The target is an isoprenyl transferase from Alphaproteobacteria, and the binder is an 83-residue minibinder.

Target sequence: MQSGERDRVTQTRPANRGWPRLVGHRRGAERVREIVQACPDLGIRWLTLYAFSTENWKRSTEEVLGLMAIFARYIEREADRLAAAGVRMRFIGERSRFDPKLQRLMAGIEARTAGYDRLNLTVAVNYGGRDEILRAARKVAEAAALGLLDPNHLTEAAFSERLDTGGLPDPDLVVRTSGETRTSNFLPWQAAYAEYEFTATLWPDFTAEEMAAIIARFSNRERRFGAAKA

Starting binder sequence: MSFEEFISLLRTLFDEYVAVKKSDDPDKEKADEILDLILDVVFEYIDNFLDENDEDDPDYALMKGASDMFGGFGELTITLEKN

The two are predicted to dock like this:
């Protein structure tokens, strides 16, 4: 009986258990398109997605070039689909350590979508908010050392222009999926006055309907409190 | 499979993708189908790795990052129209 029981148990394969993770990756990509398509009707003009970071990777760029090449083809295909829908795409984060072909692809996507205005989609890749702030601080220090700015007259606006998000408005809402209830290293300067929404919903299940409900709650809070707008 | 075996498999499949893309009259639908197959292989490897390993594995951060890159967005921001 043990042999037959082990045979029945061994028929269970991690990849074949029907667990949501594999389905989630496919639904996650489809969800991006669905959410982006819903944005204009919901009054959303700027959407930023936090994708990934390489800061903790233990392997060199050469060891993972194949994976980066696949990612490059994937983002190119998705960008072409989004561009056909009138989406302007931008990337933020530290891209200088990526393969040069990926860097050129990202810049090309930004350039060829720059004229679109149905939605501004920003994808944060290899992004850390504290790193971004340090990079902006270095730009300020360099400009001051060259006499190009007076540090005693540095404003929040002038500092913001030196962030990766320079020229973009600050967010109204930050949404954290998957049950997280803490702040993260995502846009800490820019989100200083944003409202946070936390949901247990995983991204693949995060529908336009749930997003609409989040916006409705935000709008109701603004109405009730007559929020001072910045 | 090992990370090295996974990467070798991906290179083989990606070469097939490139061969379709470089043909005289590229079949875009076939190229998309091959890319979808490659992505399925990637997702299966990542899922199996993350189910069986933790932060002590030197490749964990890479696999977690790859999972997030392909559809694991856990955080987003929204800016509404200003009237």
């Amino acid at each position: 009986m043990q042999s037959g029981e082990r045979d029945r148990v061994t028929q269970t394969r991690p990849a074949n258990r029907g667990w949501p993770r594999l389905v989630g990756h496919r639904r996650g990509a489809e969800r991006v398109r669905e959410i982006v398509q819903a944005c204009p009707d919901l009054g959303i003009r700027w959407l930023t997605l936090y994708a990934f970071s390489t800061e903790n990777w233990k392997r060199s760029t050469e060891e993972v070039l194949g994976l980066m090449a696949i990612f490059a083809r994937y983002i190119e295909r998705e960008a072409d689909r989004l561009a056909a829908a009138g989406v302007r795409m931008r990337f933020i984060g530290e891209r200088s350590r990526f393969d040069p072909k990926l860097q050129r692809l990202m810049a090309g996507i930004e350039a060829r979508t720059a004229g679109y205005d149905r939605l501004n989609l920003t994808v944060a890749v290899n992004y850390g908010g504290r790193d971004e702030i340090l990079r902006a601080a270095r730009k300020v220090a360099e400009a001051a050392a060259l006499g190009l700015l007076d540090p005693n007259h540095l404003t929040e606006a002038a500092f913001s222009e030196r962030l990766d998000t320079g020229g973009l408005p600050d967010p109204d809402l930050v949404v954290r999926t998957s049950g997280e209830t803490r702040t993260s290293n995502f846009l800490p300067w820019q989100a200083a006055y944003a409202e946070y929404e936390f949901t247990a919903t995983l991204w693949p299940d995060f529908t336009a309907e749930e997003m609409a409900a989040i916006i409705a709650r935000f709008s109701n809070r603004e109405r009730r409190f007559g929020a001072a707008k910045a | 499979m090992s990370f090295e075996e996974f990467i070798s498999l991906l290179r083989t499949l990606f070469d097939e993708y490139v061969a379709v893309k470089k043909s005289d009259d590229p079949d875009k639908e076939k190229a998309d189908e091959i890319l979808d197959l490659i992505l399925d292989v990637v997702f299966e490897y990542i899922d199996n790795f993350l189910d069986e390993n933790d932060e002590d594995d030197p490749d964990y951060a890479l696999m977690k990052g790859a999972s997030d890159m392909f559809g694991g967005f856990g955080e987003l921001t929204i800016t509404l129209e200003k009237n």

None of the binders described here was made or tested; their structures and their effects on binding are all computed.

## L50I and D59T

Scoring L50I with D59T suggested much poorer binding to the target, so the starting design stayed the best design so far. In that design, L50 on helix 2 made only slight contact with the target's R21, while D59 on helix 3 formed a salt bridge with the target's R59. The variant gave no reliable pose, so its new contacts can't be read. Threonine carries no charge to answer R59, which may have been part of the cost.

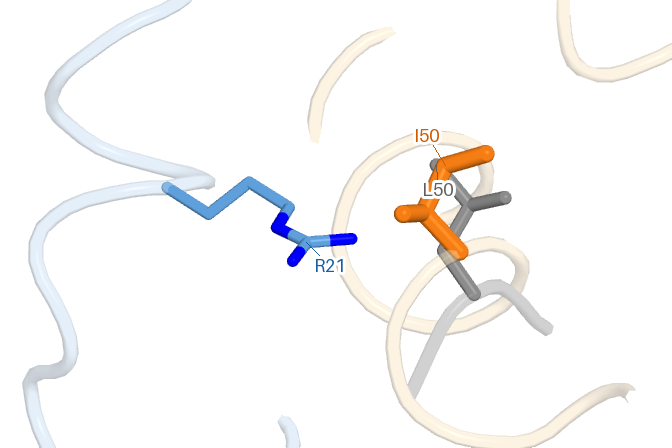
Close-up of L50I near the target's R21, with the variant laid onto the earlier design's pose; the old side chain is gray, the new one orange and the target's residues blue. Dashes in these pictures mark polar contacts in a single prediction; only those that persist from model to model count as bonds in the text.

## L62Q and G71M

With L62Q and G71M, the binder was expected to bind less tightly, and the variant was dropped. L62 on helix 3 had lain against the target's W57 and V64. Q62 kept W57, lost V64, and gained K58 and T61, with a side-chain H-bond to the backbone of K58. In the loop, M71 reached G24, H25 and P204, where G71 had made little contact. Polar glutamine probably suits this hydrophobic spot less well than leucine, though G71M may share the blame.

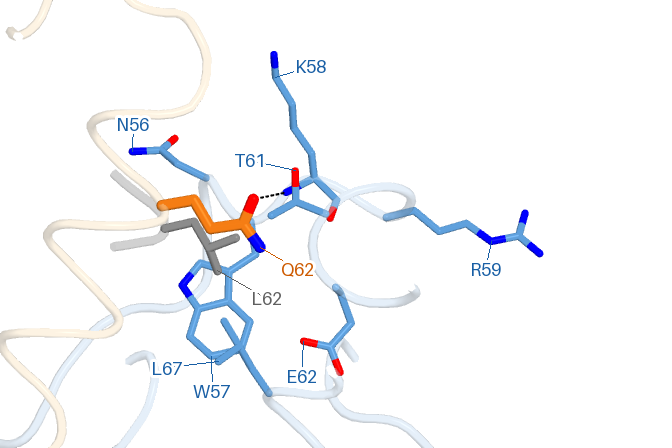
Close-up of L62Q beside the target's W57, K58 and T61.

## D32E and D36W

It would seem that D32E and D36W together left predicted affinity for the target much lower, so neither was kept. Both positions are on helix 2, facing target arginines. D32 had bridged R77 and R81; E32 held only R77 and lost its backbone H-bond there. D36 had also bridged R77, but W36 turned to R26, A29 and E30. The likely reason is the loss of negative charge opposite R77 and R81.

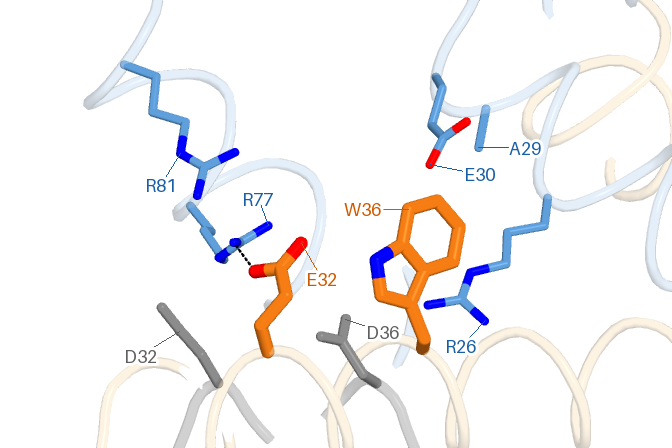
Close-up of D36W and D32E, with the target's R26, A29, E30, R77 and R81.

## F43V, E44M, L62I and L80G

Scoring F43V, E44M, L62I and L80G together suggested poorer binding to the target, and the best design so far was unchanged. On helix 2, V43 kept H25 but lost L22, while M44 found W19. I62 kept both of leucine's partners, W57 and V64. On the strand, G80 held its backbone H-bond to D172 but gave up I44, I215 and F218. Glycine also makes a strand more flexible, which may have hurt, but the four edits can't be separated.

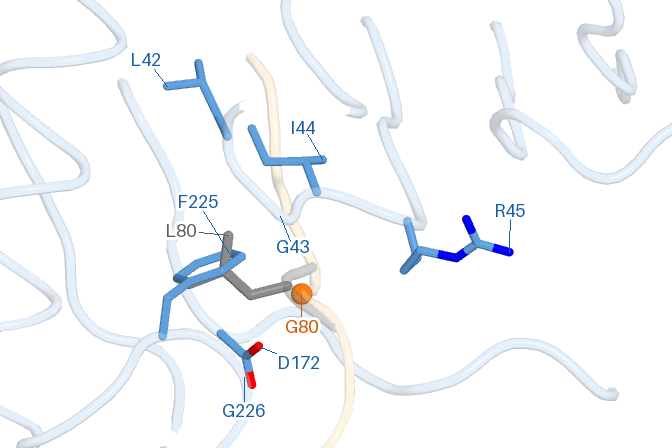
Close-up of L80G near the target's I44, R45 and D172.

## F43Y, G65R, F70L and F73M

With F43Y, G65R, F70L and F73M, the binder was expected to bind far less tightly, and the variant was set aside. F73, in the loop before the strand, had sat among the target's V32, L49, Y50, A51 and W203. F70 on helix 3 had met F71 and Y74, and F43 had met L22 and H25. G65 had made little contact. No trustworthy pose emerged. Losing two aromatic rings from a largely hydrophobic surface is a plausible cause, but not an isolated one.

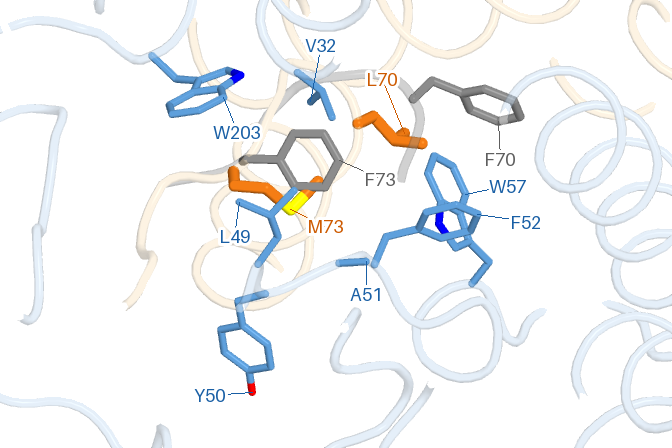
Close-up of F73M and F70L, with the target's V32, L49, Y50, F52 and W203.

## I7F, D47S, S67Y and L76F

It would seem that I7F, D47S, S67Y and L76F together left predicted affinity for the target higher. This variant became the best design so far, and all four edits were carried forward. On the strand, F76 kept leucine's contacts with L49, V175 and W203 and added F206 and M211. On helix 1, F7 gained L67 while keeping E63. Y67 on helix 3 exchanged an H-bond to H25 for contact with W19 and P20. S47 on helix 2 gave up an H-bond to the backbone of L22. The larger aromatic side chains probably covered more hydrophobic surface, though no single edit can take the credit.

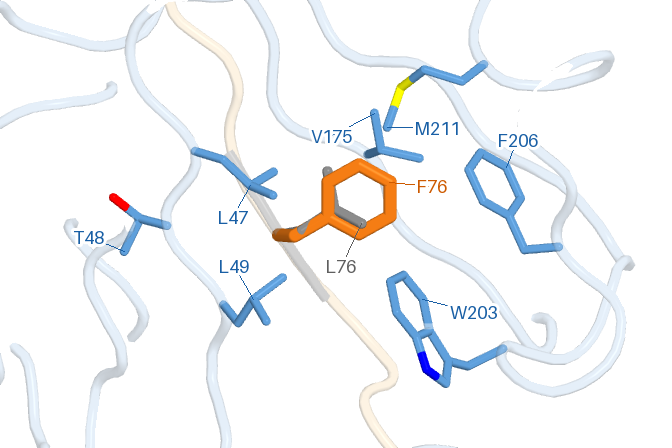
Close-up of L76F among the target's L49, V175, W203, F206 and M211.

## F7I, D51N, F73M and F76L

Scoring F7I, D51N, F73M and F76L together suggested poorer binding to the target, so F7 and F76 stayed. I7 had no steady partner, and L76 lost F206 and M211. M73 lost Y50, A51 and the backbone H-bond to T177. On helix 2, N51 replaced a salt bridge with R21 by a side-chain H-bond to the backbone of W19. The shared theme is less aromatic surface against the target, which may explain the drop.

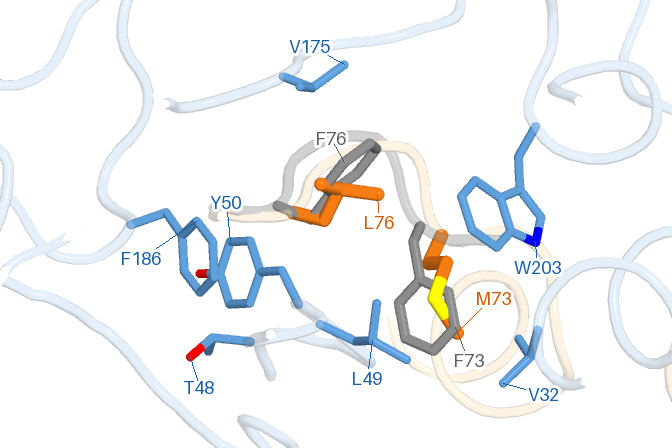
Close-up of F76L and F73M, with the target's V32, L49, Y50, V175 and W203.

## F7W and E75I

With F7W and E75I, the binder was expected to bind about as tightly, and the variant was not carried forward. W7 kept E63 and L67 and added G66. On the strand, E75 had bridged R176 and H-bonded to S184. I75 lost both but kept its backbone pairing with Y50 and its contacts with V174 and F186, and it added T183. Added hydrophobic contact may have offset the lost polar ones.

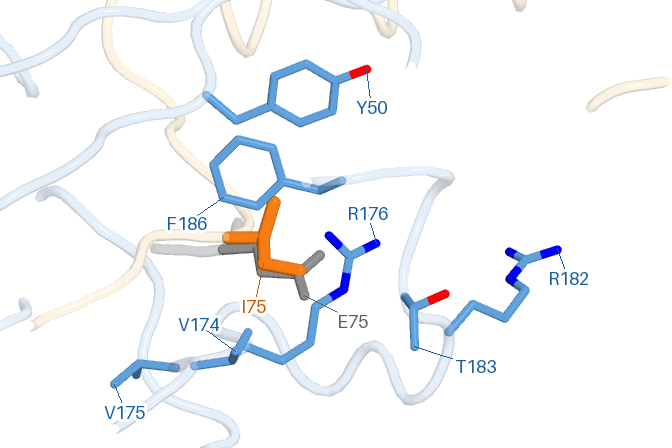
Close-up of E75I with the target's Y50, V174, R176, T183 and F186.

## F3E, L35R, N53F and D68N

It would seem that F3E, L35R, N53F and D68N together left predicted affinity for the target much lower, so all four were discarded. F3 on helix 1 had touched R59 and E63, L35 on helix 2 had lain against R73 and R77, and D68 on helix 3 had met F52. N53 had no steady partner. The variant's pose was too uncertain to read. One likely problem is R35, which would place a positive charge near two target arginines.

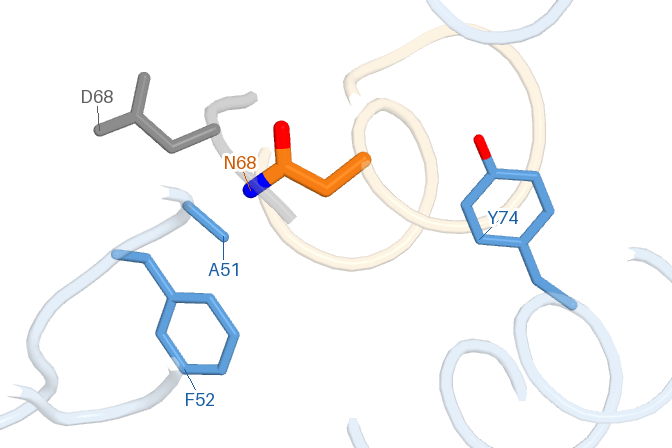
Close-up of D68N near the target's A51, F52 and Y74, with the variant laid onto the earlier design's pose.

## F7I, F43Y, Y67S and F73G

Scoring F7I, F43Y, Y67S and F73G together suggested poorer binding to the target, and the best design so far stood. Y43 actually gained H25, R26 and R27, including a side-chain H-bond to the backbone of R26. Elsewhere, I7 lost L67, S67 lost W19 and P20, and G73 lost V32, L49, W203 and the backbone H-bond to T177. Glycine has no side chain to replace phenylalanine's hydrophobic contact, a likely part of the cost.

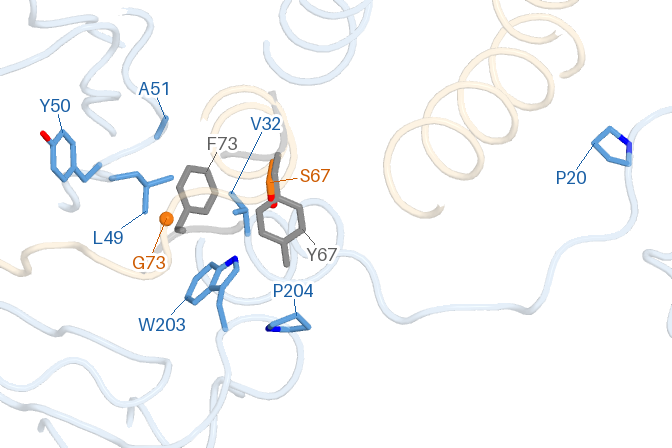
Close-up of F73G and Y67S, with the target's P20, V32, L49, Y50 and W203.

## Y60M and F76L

With Y60M and F76L, the binder was expected to bind far less tightly, and the variant was rejected. Y60 on helix 3 had only brushed W19, and M60 found no steady partner. L76 kept L49, V175 and W203 and picked up L47, but lost F206 and M211. The whole pose shifted, and F7 lost E63 and L67. Leucine's smaller side chain probably filled this hydrophobic site less well, though Y60M may also have contributed.

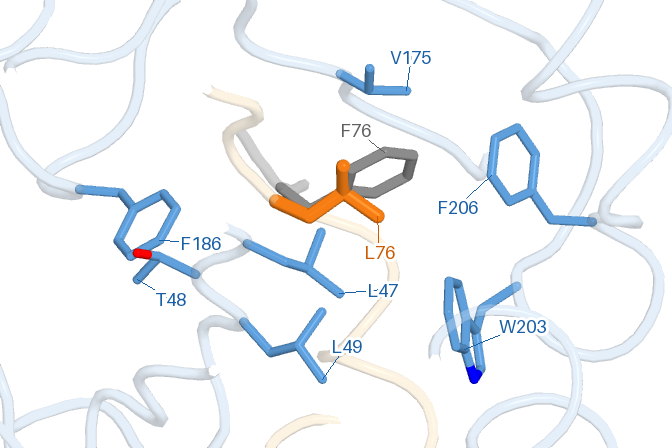
Close-up of F76L with the target's L47, L49, V175, W203 and F206.

## M69I and I78F

It would seem that M69I and I78F together left predicted affinity for the target lower, so M69 and I78 were retained. On helix 3, I69 lost M68 but kept F52, W57 and F71 and gained backbone pairing with A51. On the strand, F78 kept every partner of I78, including I44, L173 and M211, and added L47. The contacts at these two positions don't explain the decline.

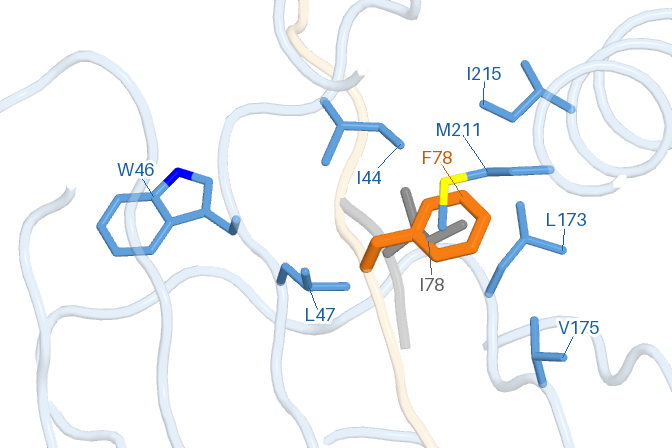
Close-up of I78F among the target's I44, L47, L173, M211 and I215.

## F3L and E81D

Scoring F3L with E81D suggested better binding to the target. The variant became the best design so far, and both edits were carried forward. L3 on helix 1 lost phenylalanine's contacts with R59 and E63. D81, just after the strand, kept its backbone pairing with G43 and its contact with R45 but lost the salt bridge to R45. The edited positions thus made fewer contacts, and the improvement remains unexplained.

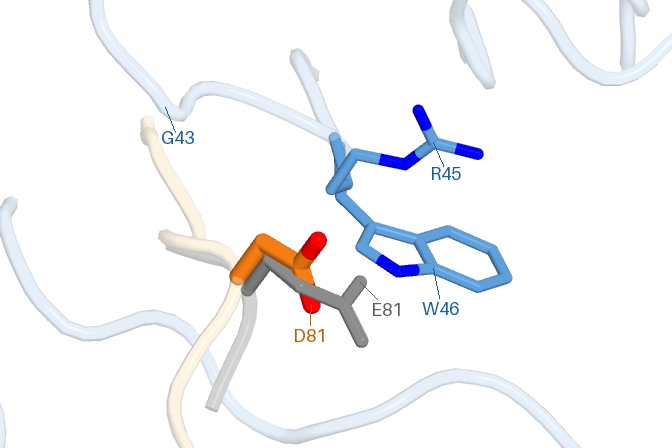
Close-up of E81D near the target's G43, R45 and W46.

## R11H, S47I, E75D and F76Q

With R11H, S47I, E75D and F76Q, the binder was expected to bind less tightly, and nothing was carried forward. H11 lost a salt bridge with E62 on helix 1, while I47 gained W19. D75 kept its bridge to R176 and lost only V174. Q76 kept L49, W203 and the backbone pairing with V175, but lost L47, T177, F206 and M211. A polar side chain in this hydrophobic site is a likely contributor.

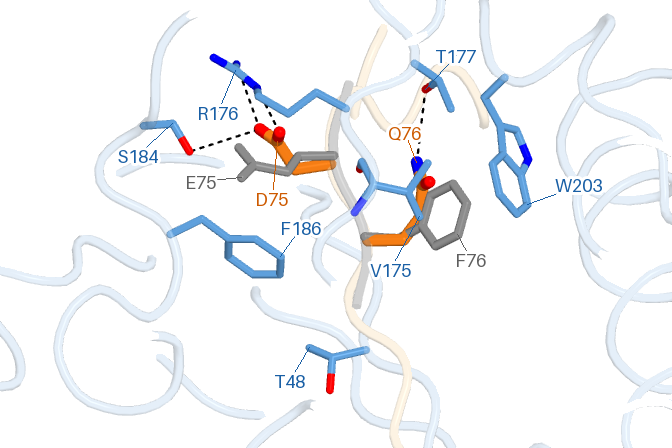
Close-up of F76Q and E75D, with the target's V175, R176, T177, S184 and W203.

## F7L and L62Q

It would seem that F7L and L62Q together left predicted affinity for the target much lower, so both were dropped. L7 moved from E63 and L67 to V64 and L65. Q62 lost W57 and instead formed side-chain H-bonds to T61 and to the backbone of K58. Those polar contacts apparently did not repay the lost hydrophobic one, although F7L may have mattered too.

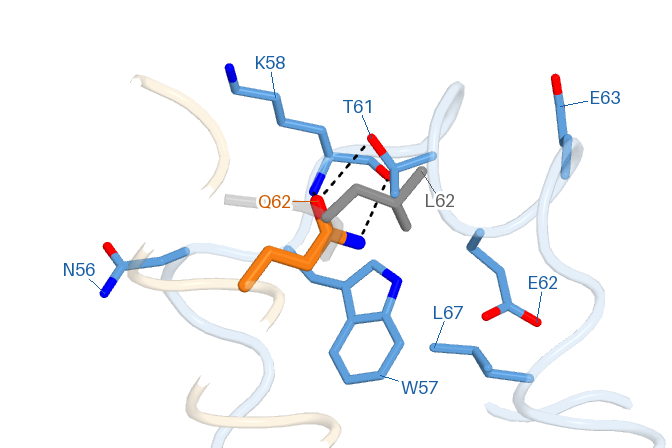
Close-up of L62Q with the target's W57, K58 and T61.

## E75T and L80T

Scoring E75T with L80T suggested essentially unchanged binding to the target, and the best design so far was kept. T75 lost the salt bridge to R176 but H-bonded to R176 and S184 and kept its backbone pairing with Y50. T80 lost I44, I215 and F218, kept its backbone H-bond to D172 and added a side-chain one. The remaining and new polar contacts may have balanced the losses.

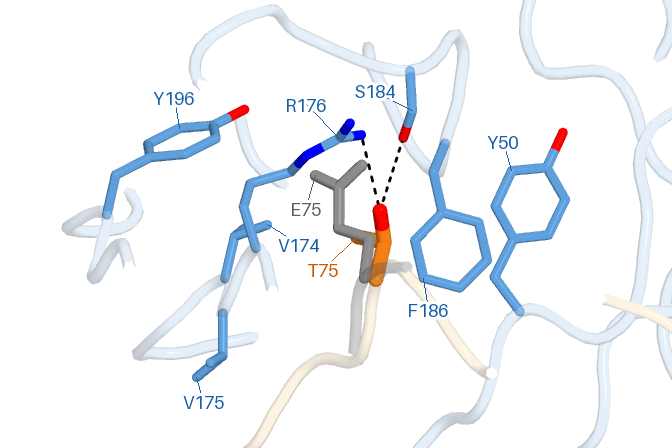
Close-up of E75T near the target's Y50, R176, S184 and F186.

## F14L, E44D, F76D and L80P

With F14L, E44D, F76D and L80P, the binder was expected to bind less tightly, and the variant was not adopted. L14 on helix 1 lost I70 and R73, while D44 came only slightly near L22 and V23. D76 lost its hydrophobic partners, and its backbone paired with T177 instead of V175. P80 lost the backbone H-bond to D172. The pose shifted as well. A charged side chain at 76 probably fits this hydrophobic surface poorly, but the edits came together.

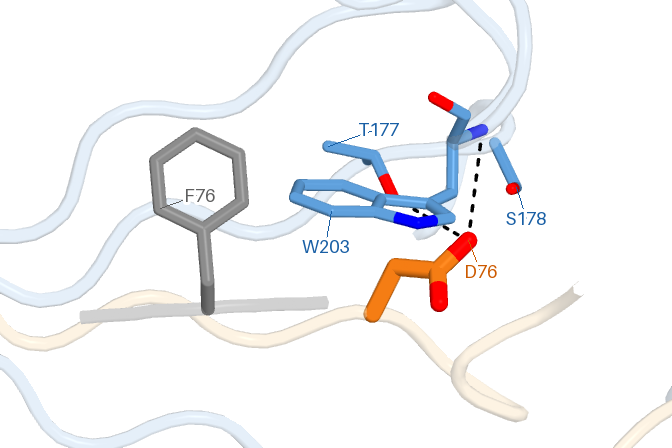
Close-up of F76D near the target's T177, S178 and W203, with the old binder laid onto the new pose.

## The overall best design

The best design overall was the F3L and E81D variant, which also carries I7F, D47S, S67Y and L76F. Its predicted binding is far better than the starting design's.

Final binder sequence: MSLEEFFSLLRTLFDEYVAVKKSDDPDKEKADEILDLILDVVFEYISNFLDENDEDDPDYALMKGAYDMFGGFGEFTITLDKN

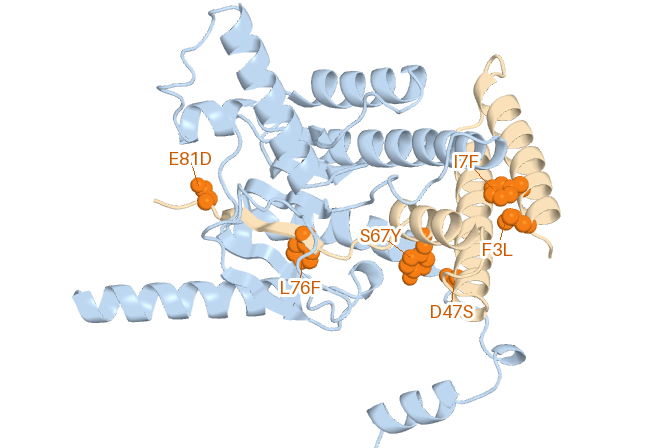
The whole final complex, with the target in pale blue, the binder in pale orange and the side chains that differ from the start as orange spheres.

## What this target wants from a binder

The predictions favor a strand, residues 75 to 81, whose backbone pairs with the target's edge from G43 to Y50 and from D172 to V175. Within it, position 76 favors a large aromatic side chain against L49, V175, W203, F206 and M211. Leucine, glutamine and aspartate there all came in losing sets. F73, just before the strand, also looks worth keeping, since methionine and glycine fared no better in theirs.

Positions 75 and 80 look more forgiving. Isoleucine or threonine at 75, and threonine at 80, appeared in variants predicted to bind about equally well. Glycine and proline at 80 came only in losing sets.

On the helices, aspartates at 32 and 36 suit the target's R77, and L35 is better left without a positive charge. Position 62 favors a hydrophobic side chain near W57, as both glutamine variants were predicted to be worse. Position 7 seems to favor an aromatic one near E63 and L67. Because every variant combined edits, these remain preferences rather than proven rules.